Recognition of a helical face of phosphoribosyl-ATP pyrophosphatase

The site on phosphoribosyl-ATP pyrophosphatase from Spirochaetota poses a problem of mixed chemistry. Lysines, glutamates and amides lie beside a small nonpolar patch on a helical face, so a partner must cover hydrocarbon while accommodating charges of both signs. All structures and outcomes described here come from computation, and none has been confirmed by experiment.

Target sequence: MSQNPFMEVFEVIEKRKIEMPENSYTTQLFQKGENQIIKKIGEETAELIMAAAKKNRTGLIYETADLFYHIFVLLANEGIHFEEIEKELKRRMGVSGLEEKANRKEK

Starting binder, a 64-residue miniprotein: SEEDYRRIRYLVEEIEPLRDALDADANAVSREEALRYVALRLEFAQVVIREGADARDYLRPRRR

A model of the two together, with the target as the first chain:
Amino acid sequence: MSQNPFMEVFEVIEKRKIEMPENSYTTQLFQKGENQIIKKIGEETAELIMAAAKKNRTGLIYETADLFYHIFVLLANEGIHFEEIEKELKRRMGVSGLEEKANRKEK
Amino acid sequence: SEEDYRRIRYLVEEIEPLRDALDADANAVSREEALRYVALRLEFAQVVIREGADARDYLRPRRR
């Protein structure tokens, strides 16, 4: 069956964390460490926001993918598995918007 | 506005040396300075959007 592209990308990143292949951008990120990963996340977030403000559809798609990639590198660097994120998202989808508001805001 | 233009120039002057330092050796840069870089980049985006400016006119392109 078709695979989830986000899970596939995350699995590649996890493999590169372990194997550290030469000439890999991902290897360089792990070698440079969390400060470089945080730098990339900040840069891609800024680019994403500017693309949105300009109504630059191609840029918005590009920067969103770039941001997701670096978020996944951060997660892998912290030893967080993709399924932990999936579980949290599924938990939120199982709670209605009204229930969630009631739990956060009291009337 | 002229104030926004001055802010953009200030931000670029702070951003570029810090970006260069991170690119040269991210482990030599403190966590506080790395977080400051992120804050500066986000403020730069905000001011550029508010002024309707083009970021490419002020900040060197990031490396791919």

The binder lays its second helix along the target from E34 to A53. Its first helix reaches target K39, and its arginine-rich tail lies against a cluster of acidic side chains. Each mutant is made from, and compared with, the best design so far, called the reference.

1. The D54Y mutant is predicted to associate with the target less readily than the reference. Binder D54, in the loop after the second helix, only grazes target K54. Tyrosine rests against both A53 and K54 of the target, but binder A55 loses its contact with target M50. The added surface apparently does not repay that loss and the removal of a negative charge near a lysine.

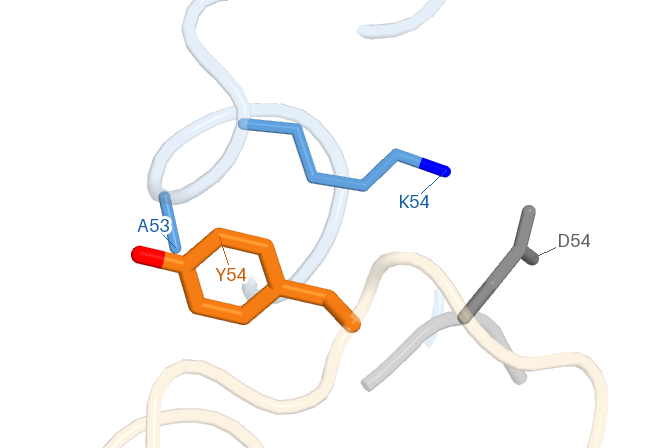
D54Y beside target A53 and K54, with the old side chain in gray, the new one in orange and target residues in blue. In every panel, a dashed line is a polar contact in that particular model; the text counts only contacts that most of the models share.

2. For the mutant combining R19H, A26Q, Y37D and R62H, the computed result is a large loss of binding. In the second helix, binder Y37 donates a hydrogen bond to target E43, whereas aspartate sets a like charge beside it. In the tail, H62 abandons the arginine's salt bridges to target E44, E47, E63 and D66. Binder Q26 gives up the loop's backbone hydrogen bond to target N35, and position 19 remains marginal. New backbone bonds to target K32 seem insufficient compensation, though no single mutation can be blamed.

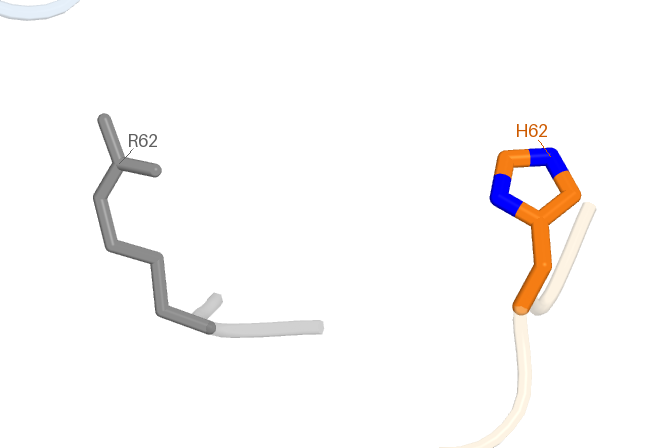
R62H, with the old binder laid onto the new pose and no target residue close enough to be drawn.

3. According to the structural model, I49F greatly decreases binding. Binder I49, late in the second helix, fits against the nonpolar patch of target I49, M50 and A53. With phenylalanine, the binder can no longer be placed with confidence. Both side chains are hydrophobic, so shape is the probable difficulty.

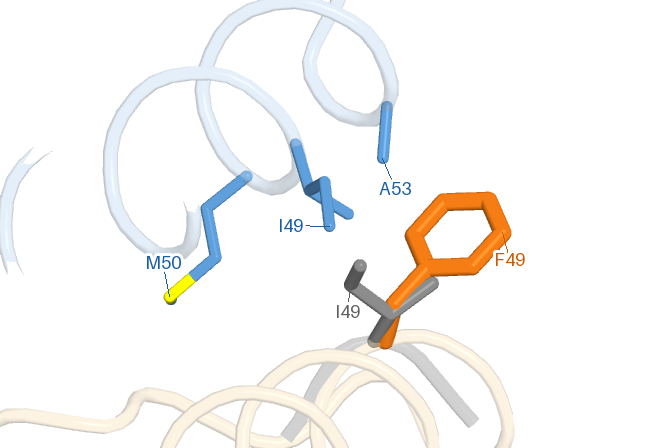
I49F with target I49, M50 and A53.

4. If A45E is made, binding is likely to be poorer. Binder A45 faces target A46 and M50 from the second helix. Glutamate extends this contact to target I49, but brings a carboxylate onto a nonpolar surface. Binder R41 also loses its salt bridge to target E43, and binder A55 leaves target M50, suggesting that the longer side chain disturbs the fit around it.

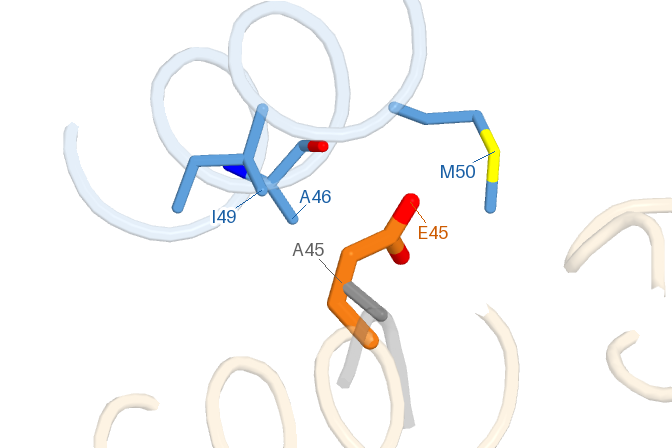
A45E with target A46, I49 and M50.

5. When S30N, A45I, R62N and R63E are introduced together, predicted binding declines. Binder I45 reaches target I49, as glutamate did, and binder A55 again parts from target M50. In the tail, N62 trades salt bridges for a hydrogen bond to target E47, while E63 makes a backbone hydrogen bond to target K40. Loop position 30 stays peripheral. Binder R41 also loses its bridge to target E47, so crowding and weaker charge pairing are both plausible causes.

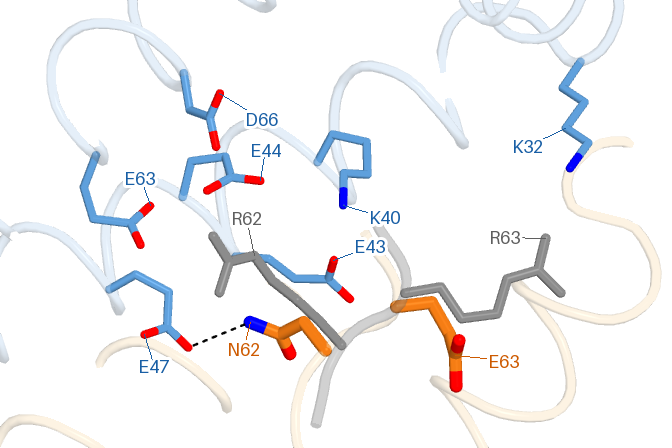
R62N and R63E among target residues including K40, E43, E44, E47, E63 and D66.

6. With R19L, L35E, R62M and R64E, computed binding comes out about equal to that of the reference. Binder positions 19 and 35 have little contact before or after. Binder M62 still lies against target E43, but the salt bridges from both tail arginines vanish, while binder N27 gains a hydrogen bond to the backbone of target Q31. Exposed ion pairs compete with water, and these may be worth little, unless other changes mask their loss. The reference is retained.

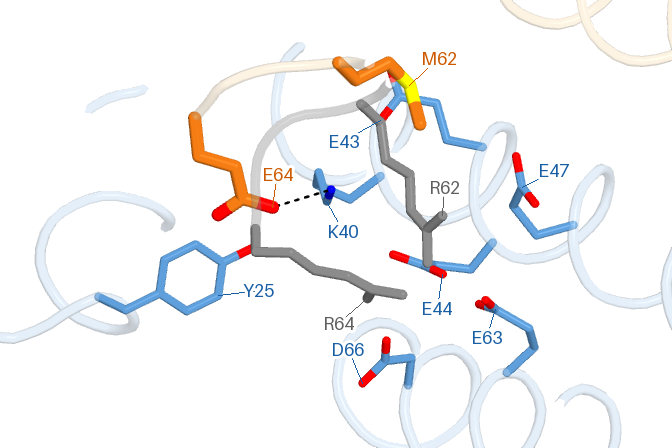
R62M and R64E with target residues including Y25, E43, E44, E47, E63 and D66.

7. The N27R mutant is predicted to associate more readily than the reference. Position 27 lies in the loop between the binder's first two helices, and both side chains only brush target Q31 and K32. The sole addition is a distant contact between binder R62 and target E44, so the contacts leave the gain largely unexplained. This mutant becomes the reference.

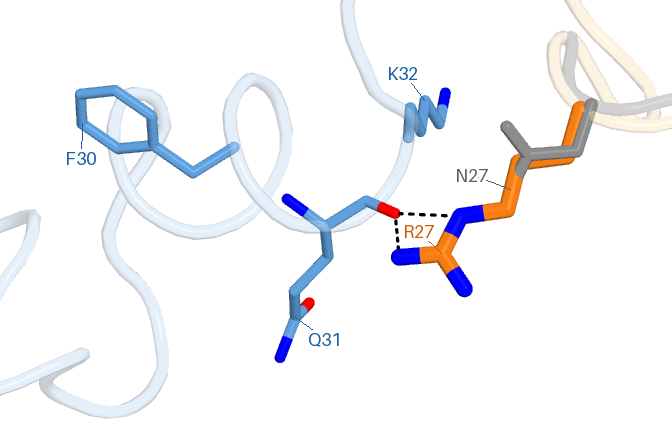
N27R near target F30, Q31 and K32.

8. For E13R, the modelled result is parity with the reference. Position 13, in the binder's first helix, makes no persistent contact with the target as either residue. A charge reversal away from the interface seems to matter little, and it is not carried forward.

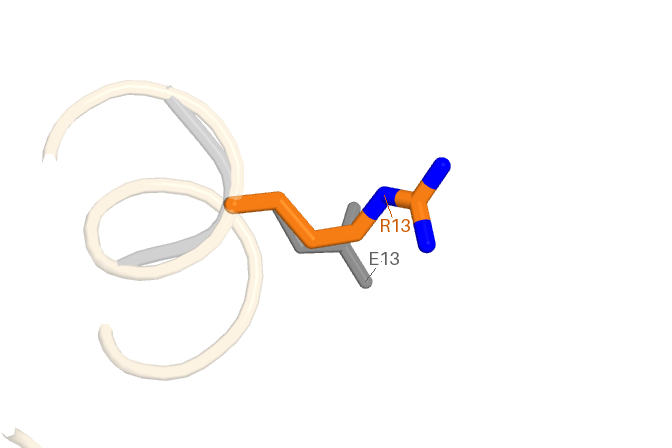
E13R, with no target residue close enough to be drawn.

9. According to the model, the combination of E16Y, L22F, R41Y and D54E greatly increases binding. In the first helix, binder F22 spreads across target N35, Q36 and K39, adding Q36 to the leucine's partners. In the second, Y41 replaces salt bridges to target E43 and E47 with packing against E43 and A46 and a hydrogen bond to E47. Binder E54, one methylene longer than aspartate, now forms a salt bridge with target K54, while Y16 stays clear of the target. The gain comes despite the loss of binder D23's bridge to target K39 and binder A26's bond to target N35. This mutant alone cannot apportion the credit, and all four mutations pass into the new reference.

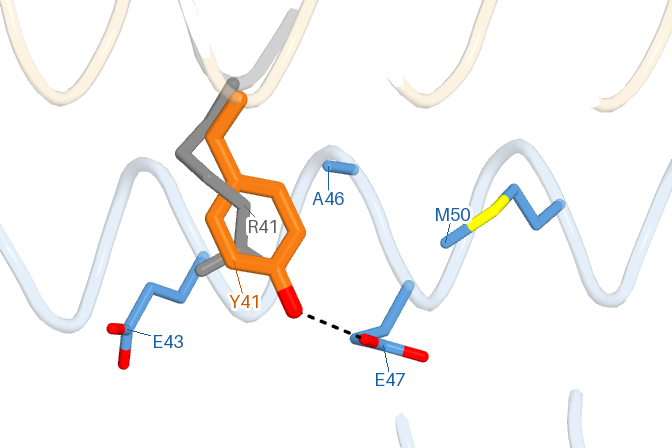
R41Y with target E43, A46, E47 and M50.

10. If the reversion F22L is made, binding is likely to be much poorer. Leucine keeps contact with target K39 but lets go of N35 and Q36. Binder D23 and A26 recover their former polar interactions, yet these do not make up the difference. The comparison isolates F22 as a contributor, probably because its flat ring covers the target's amides and lysine chain more fully.

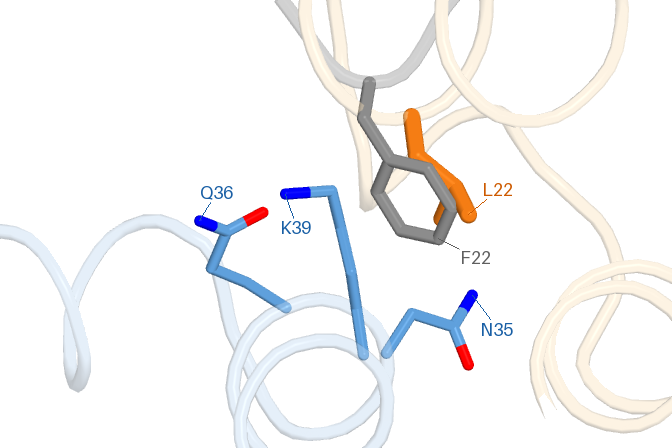
F22L with target N35, Q36 and K39.

11. When Y41F is introduced, predicted binding declines sharply. The binder's ring still rests on target E43 and A46, but without its hydroxyl it cannot donate a hydrogen bond to target E47. Farther away, a bond that binder R27 makes in the reference to the backbone of target Q31 also disappears. The inference is that this position needs a ring together with a donor for the neighboring carboxylate.

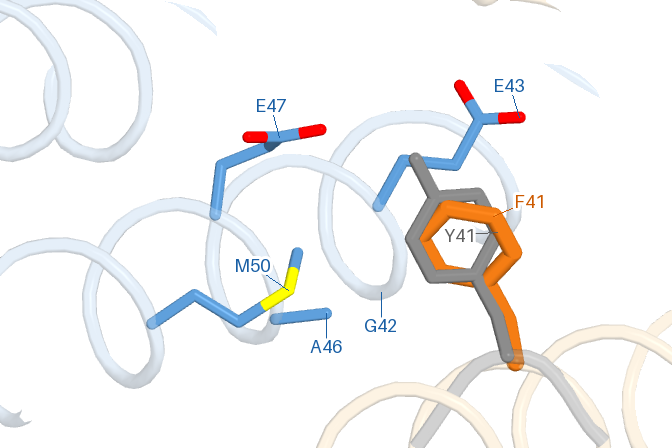
Y41F with target G42, E43, A46, E47 and M50.

12. With F22Y, A26G, E54R and R62F, computed binding comes out far weaker than for the reference. No reliable arrangement of the complex emerges, so only the former contacts offer guidance. Binder Y22 adds a hydroxyl to a closely packed ring, G26 removes a methyl group that meets target K32 and Q36, and R54 reverses the charge facing target K54. Binder F62 replaces an arginine that by now only leans on target E43. Their separate effects are unknown.

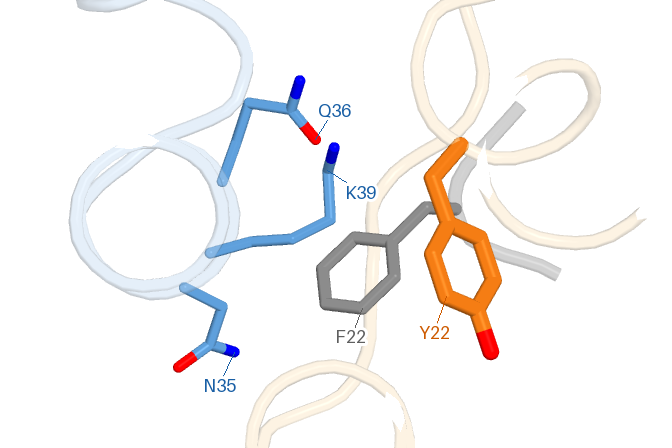
F22Y with target N35, Q36 and K39.

13. The mutant bearing R27Q, V38Y, Y41H and R64W is predicted to associate far less readily, and its placement is uncertain. In the reference, binder V38 sits against target I38 and G42, where close approach of the helices probably leaves little room for tyrosine. The other mutations alter the binder's links from R27 to target Q31, from Y41 to target E47 and from R64 to target D66. Any of these could contribute.

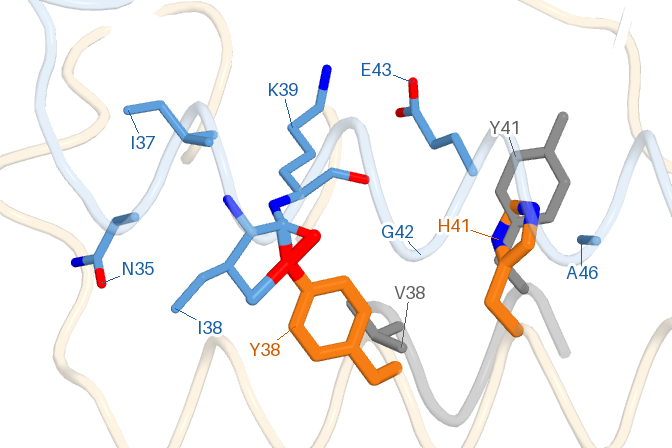
V38Y and Y41H with target residues including I38, K39, G42, E43 and A46.

14. For V29Y, the modelled result is a large loss of binding. This binder loop residue hydrogen-bonds to target N35 through its backbone, and tyrosine preserves the bond. However, binder F22 slips off target N35 and Q36, and binder R27 releases target Q31. The larger side chain seems to act indirectly, by shifting the loop and the adjoining helix.

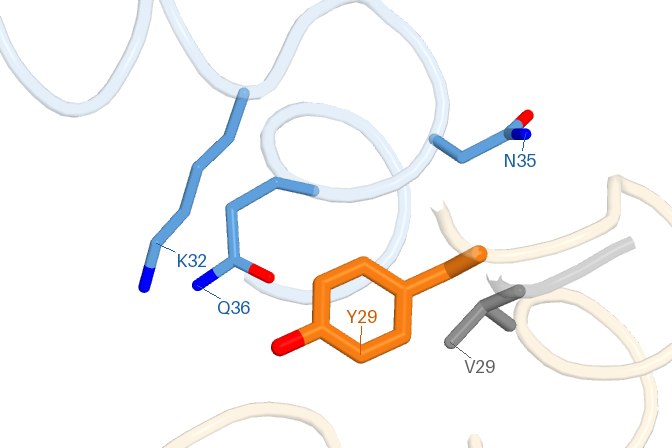
V29Y near target K32, N35 and Q36.

15. According to the model, E54S decreases binding. Serine is short and uncharged, and the binder's salt bridge to target K54 is lost. A new bridge from binder R56 to target E47 does not restore the balance. Together with the earlier tyrosine mutant, this suggests a preference for an acid at binder position 54.

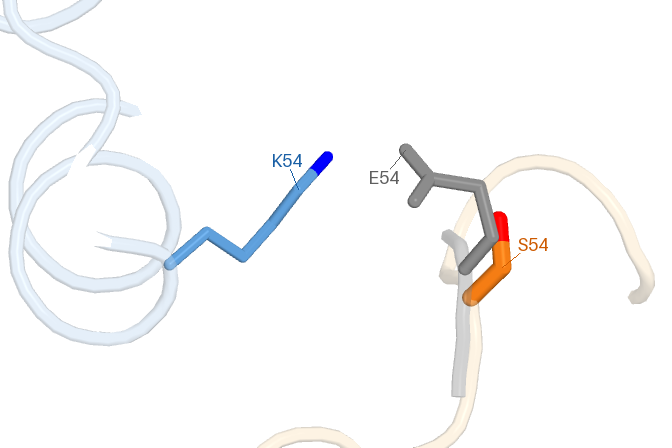
E54S beside target K54.

16. If R31H, V38L, R62N and R63W are made together, binding is likely to be much poorer. The model finds no dependable docking. In the reference, binder R31 opens the second helix by pairing with target E34, hydrogen-bonding to N35 and lying against I38, a span that histidine could scarcely match. Binder L38 adds bulk opposite target G42. The replaced tail arginines have only modest contacts, making the helix mutations the likelier, though unproven, causes.

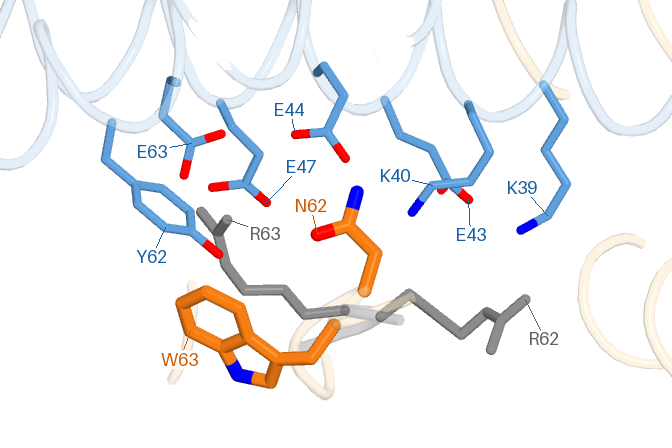
R62N and R63W with target residues including K39, K40, E43, E44, E47 and E63.

17. When V29L is introduced, predicted binding falls steeply. The backbone bond to target N35 again survives. Binder A26 leaves target K32 and gains a bond to N35, binder R31 settles against target E34, and binder R64 loses its bridge to target D66. These exchanges do not readily explain so large an effect. Since tyrosine also fares badly, the compact, β-branched valine may help set the loop's shape.

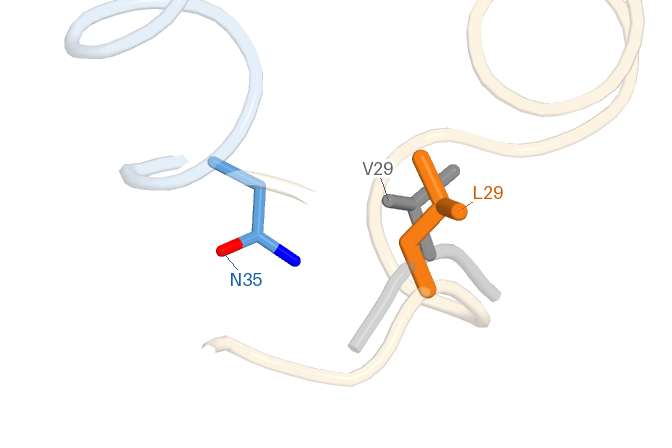
V29L beside target N35.

18. With A26M, R31H, I49L and R64Y, computed binding comes out far weaker, and no trustworthy bound structure is obtained. The mutations enlarge a small binder loop residue facing target K32 and Q36, and remove the arginines paired with target E34 and D66. They also change the branching of the binder side chain that meets target I49, M50 and A53. With so much altered, leucine itself cannot be judged.

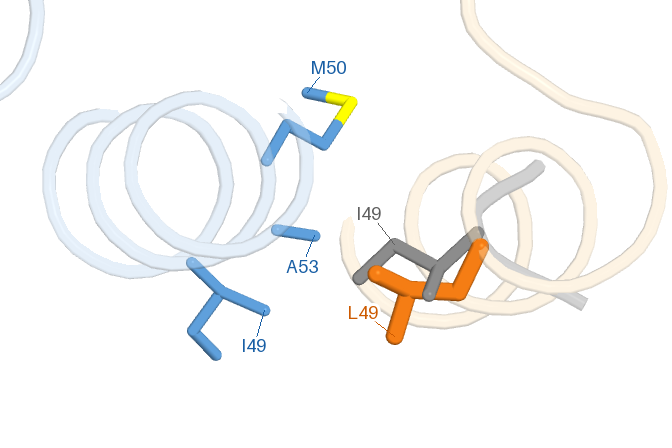
I49L with target I49, M50 and A53.

19. The A45L mutant is predicted to associate much less readily than the reference. Leucine touches target E47 as well as A46 and M50, but contacts fail on either side: binder V38 leaves target I38, binder V48 leaves target M50, and binder I49 leaves target I49. It appears to wedge the helices apart. As with glutamate, a larger residue adds contact locally at the expense of its neighbors.

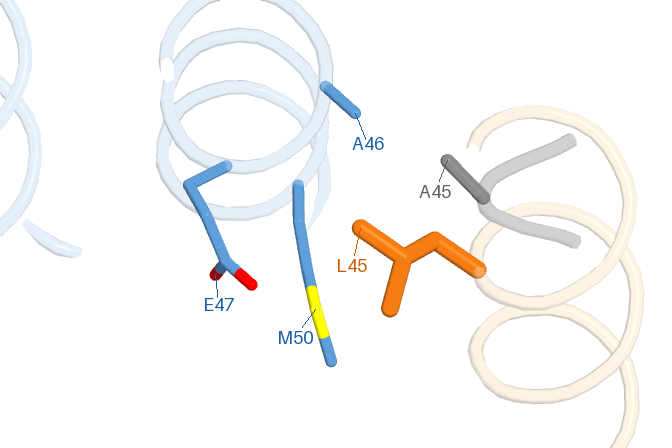
A45L with target A46, E47 and M50.

The best design overall is mutant 9, which carries E16Y, L22F, N27R, R41Y and D54E. It is predicted to bind far better than the starting design, and its interface is modelled with confidence.

Final binder: SEEDYRRIRYLVEEIYPLRDAFDADARAVSREEALRYVALYLEFAQVVIREGAEARDYLRPRRR

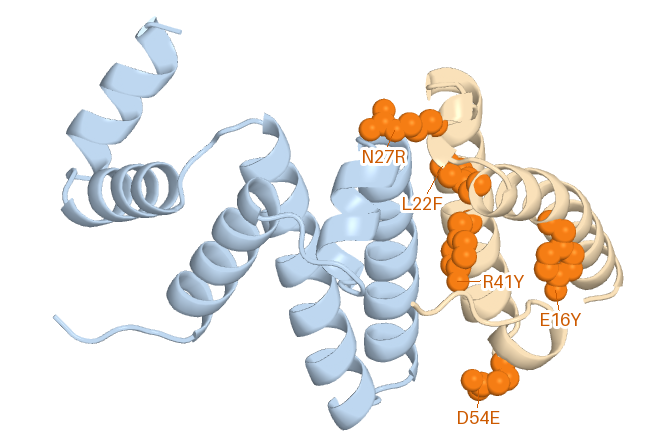
The final complex, with the target in pale blue, the binder in pale orange and side chains that differ from the start as orange spheres.

Against this target, the predictions favor a closely fitted helix with a compact nonpolar center. That means alanine at binder position 45 against target A46 and M50, isoleucine at 49 on the patch formed by target I49, M50 and A53, and probably valine at 38 opposite target G42. Around this center they favor phenylalanine at binder position 22 over target N35, Q36 and K39, tyrosine at 41 with its hydroxyl on target E47, and glutamate at 54 to meet target K54. The connecting loop does best with valine at 29 and arginine at 27, for reasons that are less clear.

Binder R31 and Y37, which engage target E34 and E43 respectively, seem worth keeping, although neither is mutated alone. The tail's salt bridges appear more negotiable, and remote position 13 tolerates a charge reversal. The predictions disfavor extra bulk at binder positions 29, 45 and 49, a smaller side chain at 22, and removal of the hydroxyl at 41 or the acid at 54.